# Reading a minibinder interface, one mutation at a time

The target is a YbaK/aminoacyl-tRNA synthetase-associated domain-containing protein from a Candidatus Bathyarchaeota archaeon.

Target sequence: MNGLDKVEKFIKDYNVEGEFLRLDRYTKSSNDASKAVGIPKNHIVKTIIVIGSDNKPYAILLPGDKKINYDKLKKILKVRDVKLASFEVVKNTTGLEPGEVSPFTEEIKGLTCILDSSVTGKDIIVVGGGSHYTLIRTKTSEIIRTLKPIIAEISK

Starting minibinder, 91 residues: NEEEVTEEDLKEFEKDLAYAADYLGIDAYAEGEDPLDYEITEEMKKELSEETVEAYENLKKALKKFKETGDSSELKKEYEKFLEAFMEELV

Computed backbone of the complex, before any changes:
Amino acid sequence: MNGLDKVEKFIKDYNVEGEFLRLDRYTKSSNDASKAVGIPKNHIVKTIIVIGSDNKPYAILLPGDKKINYDKLKKILKVRDVKLASFEVVKNTTGLEPGEVSPFTEEIKGLTCILDSSVTGKDIIVVGGGSHYTLIRTKTSEIIRTLKPIIAEISK
Amino acid sequence: NEEEVTEEDLKEFEKDLAYAADYLGIDAYAEGEDPLDYEITEEMKKELSEETVEAYENLKKALKKFKETGDSSELKKEYEKFLEAFMEELV
């Protein structure tokens, strides 16, 4: 099952409120997504896979204009260290390639998810849609409802 | 030690570099299949972020240095920077 199929199934299974946005060209970055849909970069929410020193993968959701604050993230996860997952680890964990990852998959829901607290002040957001050509316009409340993430300040 | 680059680490770094080259279109006109020989043209740089270009080139340089001299001192560091530049800019 490809990435788009995974996302579509999740949306159907959990009745996610959102709109698929299909693009004519490859959308690979939060900056590209912002330009393509005409929405500020800080309303693009990226999903990043990290590995803690406990050897567990975590899904980190944060605005497109922010970076992970690893010192804060380590404290929230109660681990000694956190690093970005390699591309192979992303694939093995999510079944998706880098640039395809969407929070709306069973694979992401099955992880411990951390949502950067800055996202909670936003109503409308855009996330990955499971393919290089798709995004999803949705609400922060849908992320919180379906993934039940830990909400914390983990960006800088 | 934990800073030592294993053969499996090297394969992973090269695979990820090749994936990035394909994803960014860098390999569209490249001859051969070795991502270490792919060059980012000035025209491509107009379409890529400066941070992404720098991270790609620095990892490529570190891999070449390791293959030529056995010096892996910067390789894991440049790989981590590459991951940060590439993965954190993705949706």
């Amino acid at each position: 099952m490809n990435g788009l199929d995974k996302v579509e199934k999740f949306i159907k299974d959990y009745n996610v409120e959102g709109e698929f946005l299909r693009l004519d060209r490859y959308t690979k970055s939060s900056n590209d997504a912002s330009k393509a849909v005409g929405i500020p970069k800080n309303h693009i929410v990226k999903t990043i896979i990290v590995i803690g020193s406990d050897n567990k993968p975590y899904a980190i959701l944060l605005p497109g204009d922010k970076k992970i604050n690893y010192d804060k993230l380590k404290k929230i996860l109660k681990v000694r260290d956190v690093k970005l997952a390699s591309f192979e680890v992303v694939k093995n964990t999510t079944g998706l390639e880098p640039g395809e990852v969407s929070p709306f998959t069973e694979e992401i829901k099955g992880l411990t998810c951390i949502l950067d607290s800055s996202v909670t002040g936003k109503d409308i957001i855009v996330v990955g849609g499971g393919s290089h050509y798709t995004l999803i316009r949705t609400k922060t409340s849908e992320i919180i409802r379906t993934l039940k993430p830990i909400i914390a300040e983990i960006s800088k | 030690n934990e800073e030592e680059v294993t053969e499996e680490d090297l394969k992973e770094f090269e695979k990820d570099l090749a994936y990035a080259a394909d994803y960014l279109g860098i390999d569209a006109y490249a001859e051969g299949e070795d991502p270490l020989d792919y060059e980012i043209t000035e025209e491509m740089k107009k379409e890529l972020s400066e941070e992404t270009v720098e991270a790609y080139e620095n990892l490529k340089k570190a891999l070449k240095k390791f293959k030529e001299t056995g010096d892996s001192s910067e390789l894991k560091k440049e790989y981590e920077k590459f991951l940060e530049a590439f993965m954190e800019e993705l949706v």

The binder meets the target mainly through helices 1 and 4. The target's side of the site includes a nonpolar stretch formed by Leu84, Phe87 and Pro98, a loop carrying Lys28 and Ser29, and the positively charged Lys46 and Lys67. All structures and binding effects here are computed, and none has been measured.

## Step 1: Positions 51 and 82

Glutamine goes in place of the binder's Glu51, which forms a salt bridge with target Lys67, and tyrosine in place of Phe82, which rests against target Phe87.

The pair is predicted to weaken binding, so the starting design remains the current lead. The variant has no reliable modelled pose. Losing a charge pair or adding a hydroxyl to a nonpolar contact could each be responsible.

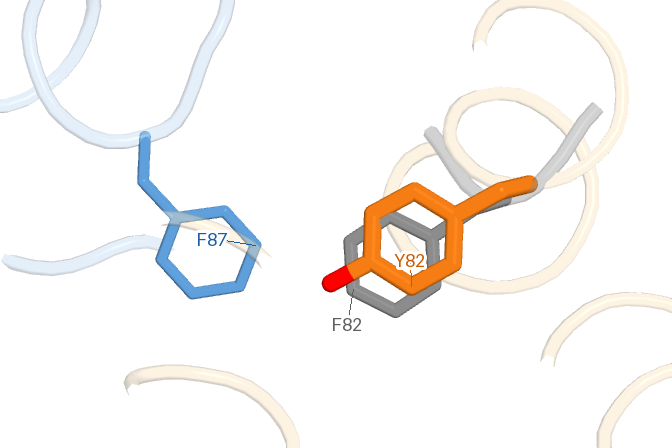
Tyrosine in place of Phe82 near target Phe87, with the old side chain gray, the new one orange and target residues blue. Here and below, any dashes link polar atoms that lie close in one sampled model; the discussion ignores those that don't recur across predictions.

## Step 2: Positions 12 and 23

Alanine replaces Glu12, which hydrogen bonds to target Ser86 but sits near the like-charged target Glu88. Tryptophan replaces Tyr23, which touches target Tyr26, Lys28, Gly99 and His132.

Predicted binding is essentially unchanged, and neither mutation is kept. Ala12 makes no lasting contact, while Trp23 retains Gly99 and His132. Relief from charge repulsion may offset the lost contacts.

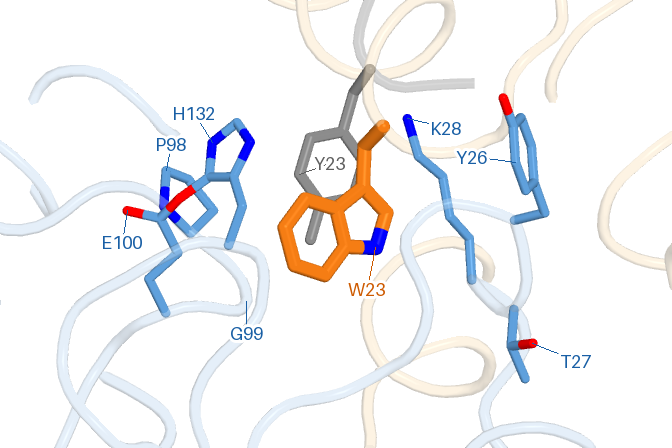
Tryptophan in place of Tyr23, with target Tyr26, Lys28, Gly99 and His132.

## Step 3: Positions 80 and 88

Tyrosine takes the place of Glu80, which has no consistent contact with the target, and asparagine that of the binder's Glu88, which lies against target Lys67.

This variant outperforms in silico and becomes the current lead. Tyr80 leans on target Lys83, and Asn88 hydrogen bonds to target Lys46. A ring can cover a lysine's hydrocarbon stem and an amide can accept a hydrogen bond from its tip, so either mutation could supply the gain.

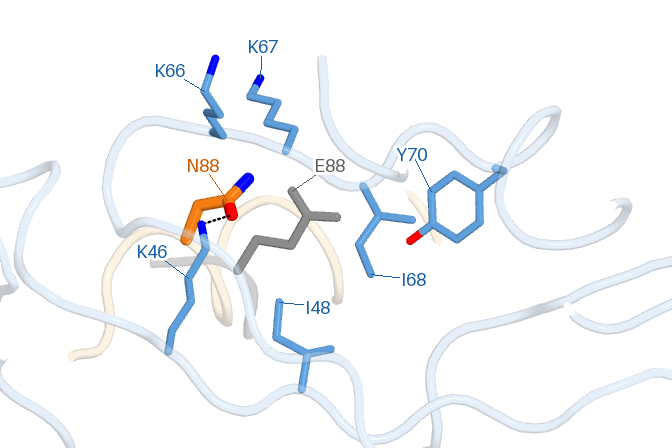
Asparagine in place of Glu88, near target Lys46, Lys67 and Tyr70.

## Step 4: Position 86

Arginine goes in place of the binder's Phe86, whose ring sits against target Phe87.

The design is predicted to bind much worse, and the mutation is dropped. Arg86 still touches Phe87 and reaches the backbone of target Lys28, but binder Asp16 loses a hydrogen bond to the Phe87 backbone. A flexible, charged chain is probably a poor substitute for a ring on this nonpolar surface.

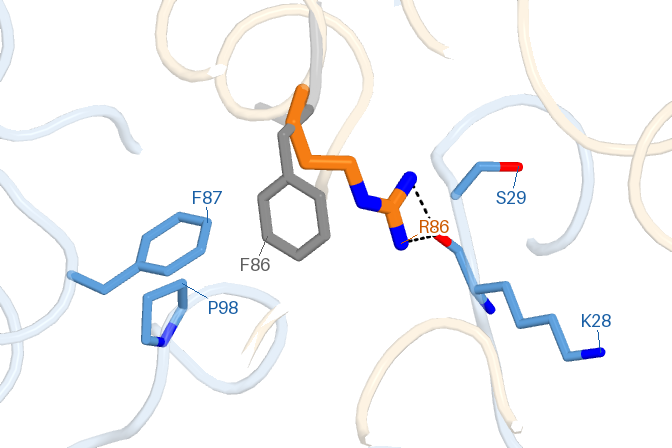
Arginine in place of Phe86, with target Lys28, Ser29, Phe87 and Pro98.

## Step 5: Position 16

Glycine replaces Asp16 in helix 1. The aspartate both touches target Phe87 and hydrogen bonds to its backbone.

The change is computed to be unfavorable and is set aside. Gly16 only grazes Phe87, and the binder's Tyr23 and Val91 lose touch with target His132 and Leu135, respectively. The missing hydrogen bond is a likely cause, and glycine also tends to loosen helices.

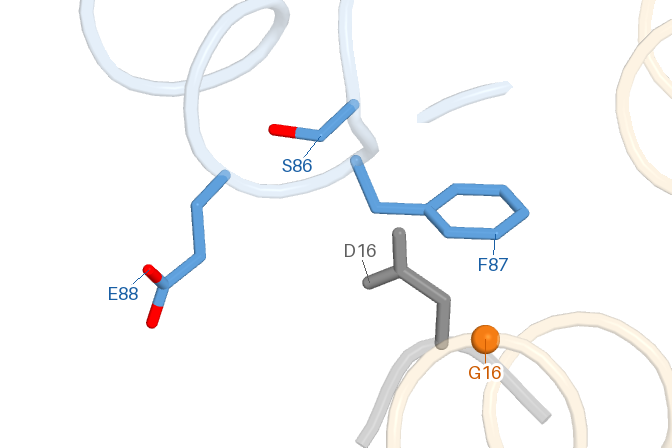
Glycine in place of Asp16, beside target Ser86, Phe87 and Glu88.

## Step 6: Position 16

Valine now takes the place of Asp16, putting a branched, nonpolar group where the carboxylate meets the backbone of target Phe87.

This is predicted to weaken binding greatly, so Asp16 stays. Val16 touches Phe87 but cannot make the side-chain hydrogen bond. Binder Glu12 switches from target Ser86 to that backbone, and Tyr19 loses its packing against target Pro98. Both replacements suggest that the polar anchor matters, and valine's branching may also disturb the fit.

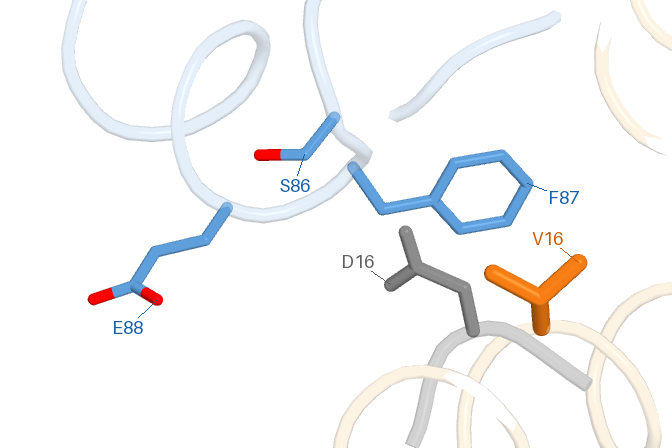
Valine in place of Asp16, beside target Ser86, Phe87 and Glu88.

## Step 7: Position 89

Methionine goes in place of Glu89, which holds target Ser30 through a hydrogen bond between the two backbones.

The variant is predicted to bind better and takes over as the current lead. Met89 keeps that bond and adds contact with target Ser29, while binder Asn88 settles against target Lys67. An uncharged side chain probably covers this loop at a lower cost in shed water than glutamate would.

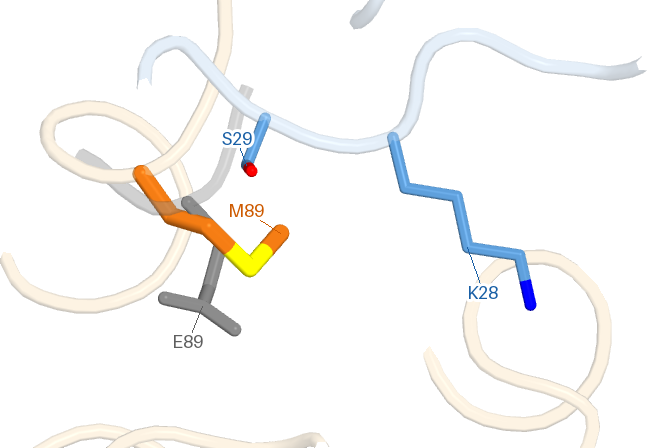
Methionine in place of Glu89, next to target Lys28 and Ser29.

## Step 8: Positions 86 and 91

Methionine replaces the binder's Phe86, a partner of target Phe87. Glutamine replaces the terminal Val91, which here touches target Ser30 and Ile44.

The combination underperforms in silico by a wide margin and is discarded. Met86 still meets Phe87, while Gln91 shifts to target Lys46 and Thr47, hydrogen bonding to the latter's backbone. Binder Tyr19 trades its hydrogen bond with the target's Pro98 backbone for one with Glu97. Losing the ring is a plausible cause, but the glutamine may share the blame.

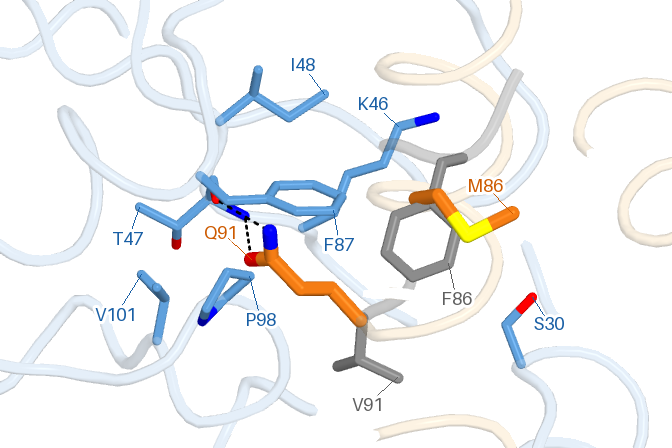
Methionine in place of Phe86 and glutamine in place of Val91, with target Ser30, Lys46, Thr47 and Phe87.

## Step 9: Position 86

Leucine alone goes in place of Phe86, keeping a hydrophobic side chain against target Phe87.

The swap is computed to be strongly unfavorable, and Phe86 is retained. Leu86 reaches Phe87, but binder Phe82 no longer does, and Tyr23 leaves target Gly99. Every replacement so far keeps the Phe87 contact yet fares badly, which suggests that the size and flat shape of the ring matter beyond hydrophobicity alone.

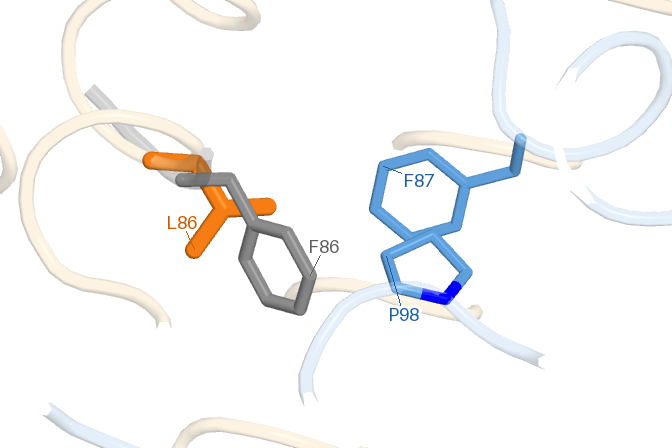
Leucine in place of Phe86, with target Phe87 and Pro98.

## Step 10: Position 84

Aspartate replaces the binder's Glu84, which lies along target Leu84.

Predicted binding stays about level, and the current lead stands. Asp84 gives up the leucine contact for a salt bridge with target Lys67. Exposed charge pairs compete with water, so the exchange may be worth little.

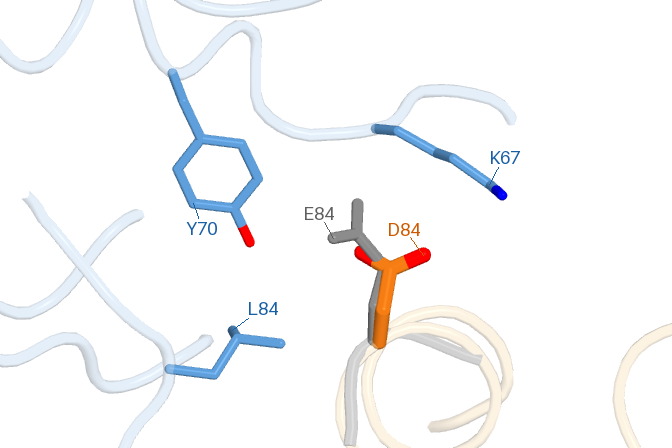
Aspartate in place of Glu84, near target Lys67, Tyr70 and Leu84.

## Step 11: Position 87

Tyrosine goes in place of the binder's Met87, which in the current lead only brushes target Lys46, Ile48, Phe87 and Pro98.

The mutation is predicted to strengthen binding and is carried forward. Tyr87 nestles among target Ile48, Leu84, Phe87 and Val90 and hydrogen bonds to the backbone of Ala85. The ring appears to fill a nonpolar pocket that methionine occupies loosely, with a polar partner available for the hydroxyl.

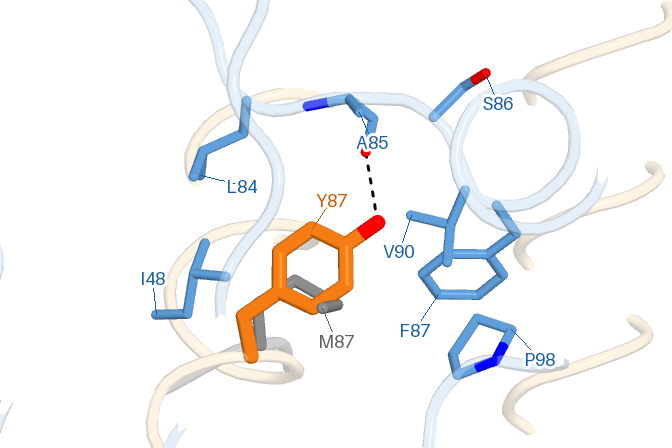
Tyrosine in place of Met87, among target Ile48, Leu84, Ala85, Phe87 and Val90.

## Step 12: Positions 66 and 84

Tyrosine replaces Phe66, a helix 3 residue with no regular target contact, and aspartate replaces Glu84, which still touches target Leu84.

The variant performs about equally in silico, and neither mutation is adopted. Tyr66 also stays off the target, while Asp84 merely skims target Lys67, Tyr70 and Leu84. Neither seems to add anything to the interface.

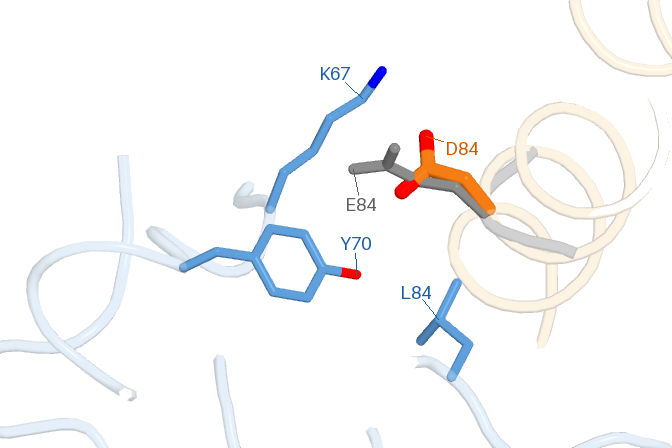
Aspartate in place of Glu84, with target Lys67, Tyr70 and Leu84.

## Step 13: Positions 80 and 87

Two starting residues return. Glutamate goes in place of Tyr80, which rests on target Lys83, and methionine in place of Tyr87, which sits in the pocket beside target Ala85.

This design is predicted to bind worse, so both tyrosines stay. Glu80 finds no lasting partner. Met87 touches target Leu84, Phe87 and Pro98 but lacks the Ile48, Val90 and Ala85 interactions, and binder Asp16 loses its hydrogen bond to the target backbone. The result agrees with step 11 but leaves the separate contribution of Tyr80 unresolved.

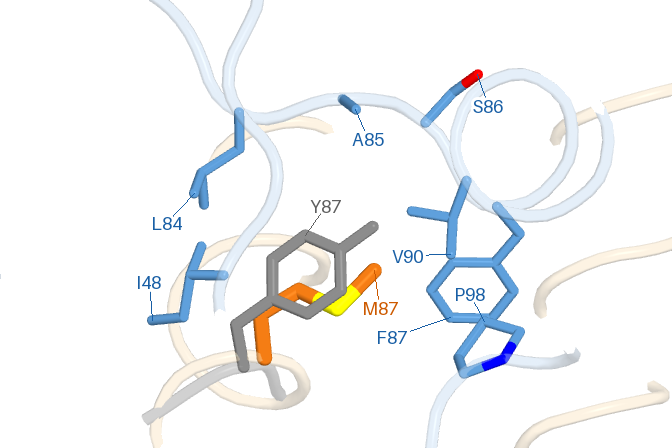
Methionine in place of Tyr87, among target Ile48, Leu84, Ala85, Phe87 and Val90.

## Step 14: Position 79

Valine replaces Tyr79, a helix 4 residue in only glancing contact with target Ser86 and Phe87.

The variant underperforms severely in silico and is not kept. It yields no dependable pose, and such light contacts do not explain so large a loss. The tyrosine may brace the binder's own helices, a role that a smaller, branched residue could fill poorly.

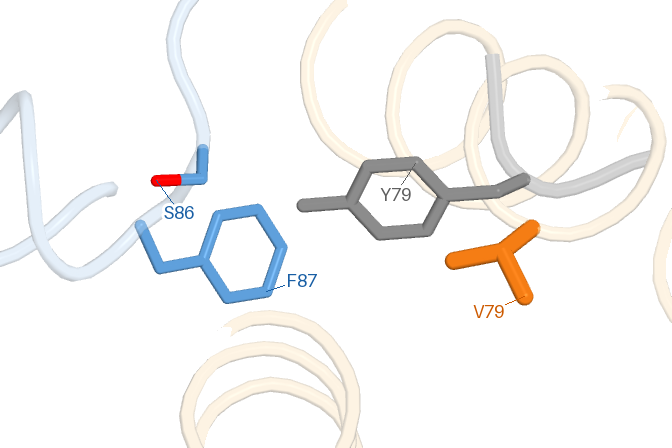
Valine in place of Tyr79, with the variant laid onto the earlier design's pose beside target Ser86 and Phe87.

## Step 15: Position 84

Aspartate goes in place of Glu84, the neighbor of target Leu84, this time as the only change to the lead that carries Tyr87.

The effect is computed to be roughly neutral, and glutamate remains. Asp84 makes only faint contact with target Lys67, Tyr70 and Leu84, without the salt bridge of step 10. This position appears to tolerate either acid.

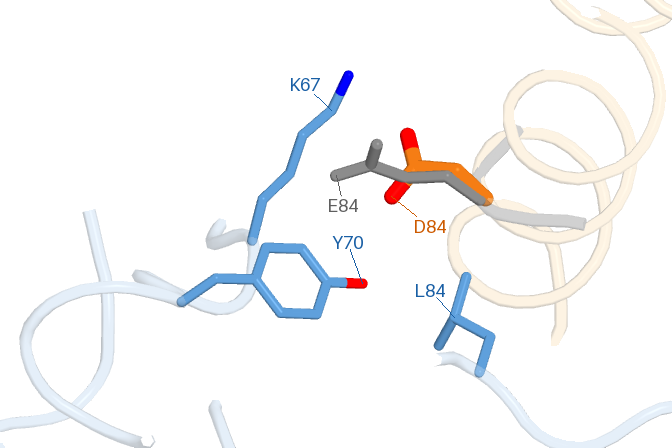
Aspartate in place of Glu84, beside target Lys67, Tyr70 and Leu84.

## The final design

The best design overall comes from step 11 and carries Tyr80, Tyr87, Asn88 and Met89. It is predicted to bind far better than the start, with a confidently modelled interface.

Final sequence: NEEEVTEEDLKEFEKDLAYAADYLGIDAYAEGEDPLDYEITEEMKKELSEETVEAYENLKKALKKFKETGDSSELKKEYYKFLEAFYNMLV

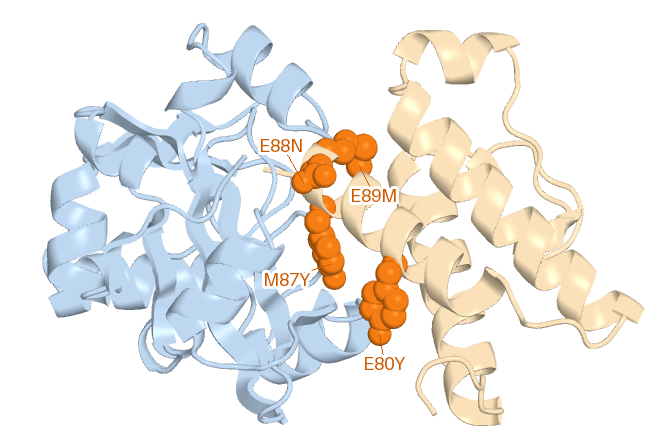
The final complex, with the target pale blue, the binder pale orange and side chains that differ from the start as orange spheres.

## What this target wants

The predictions favor aromatic rings around the target's Phe87. On the binder, that means phenylalanine at 86 and a tyrosine at 87 that fills the neighboring pocket and reaches the target's Ala85 backbone. They also favor Asp16 as a polar anchor to the target backbone and methionine at 89 against target Ser29. Tyr80 and Asn88, facing target lysines, are supported only as a pair, while position 84 accepts either acid.

The changes computed to be worth avoiding are arginine or leucine at 86, glycine or valine at 16, and valine at 79. The same holds for Gln51 with Tyr82, and Met86 with Gln91, though neither pair reveals which member is costly.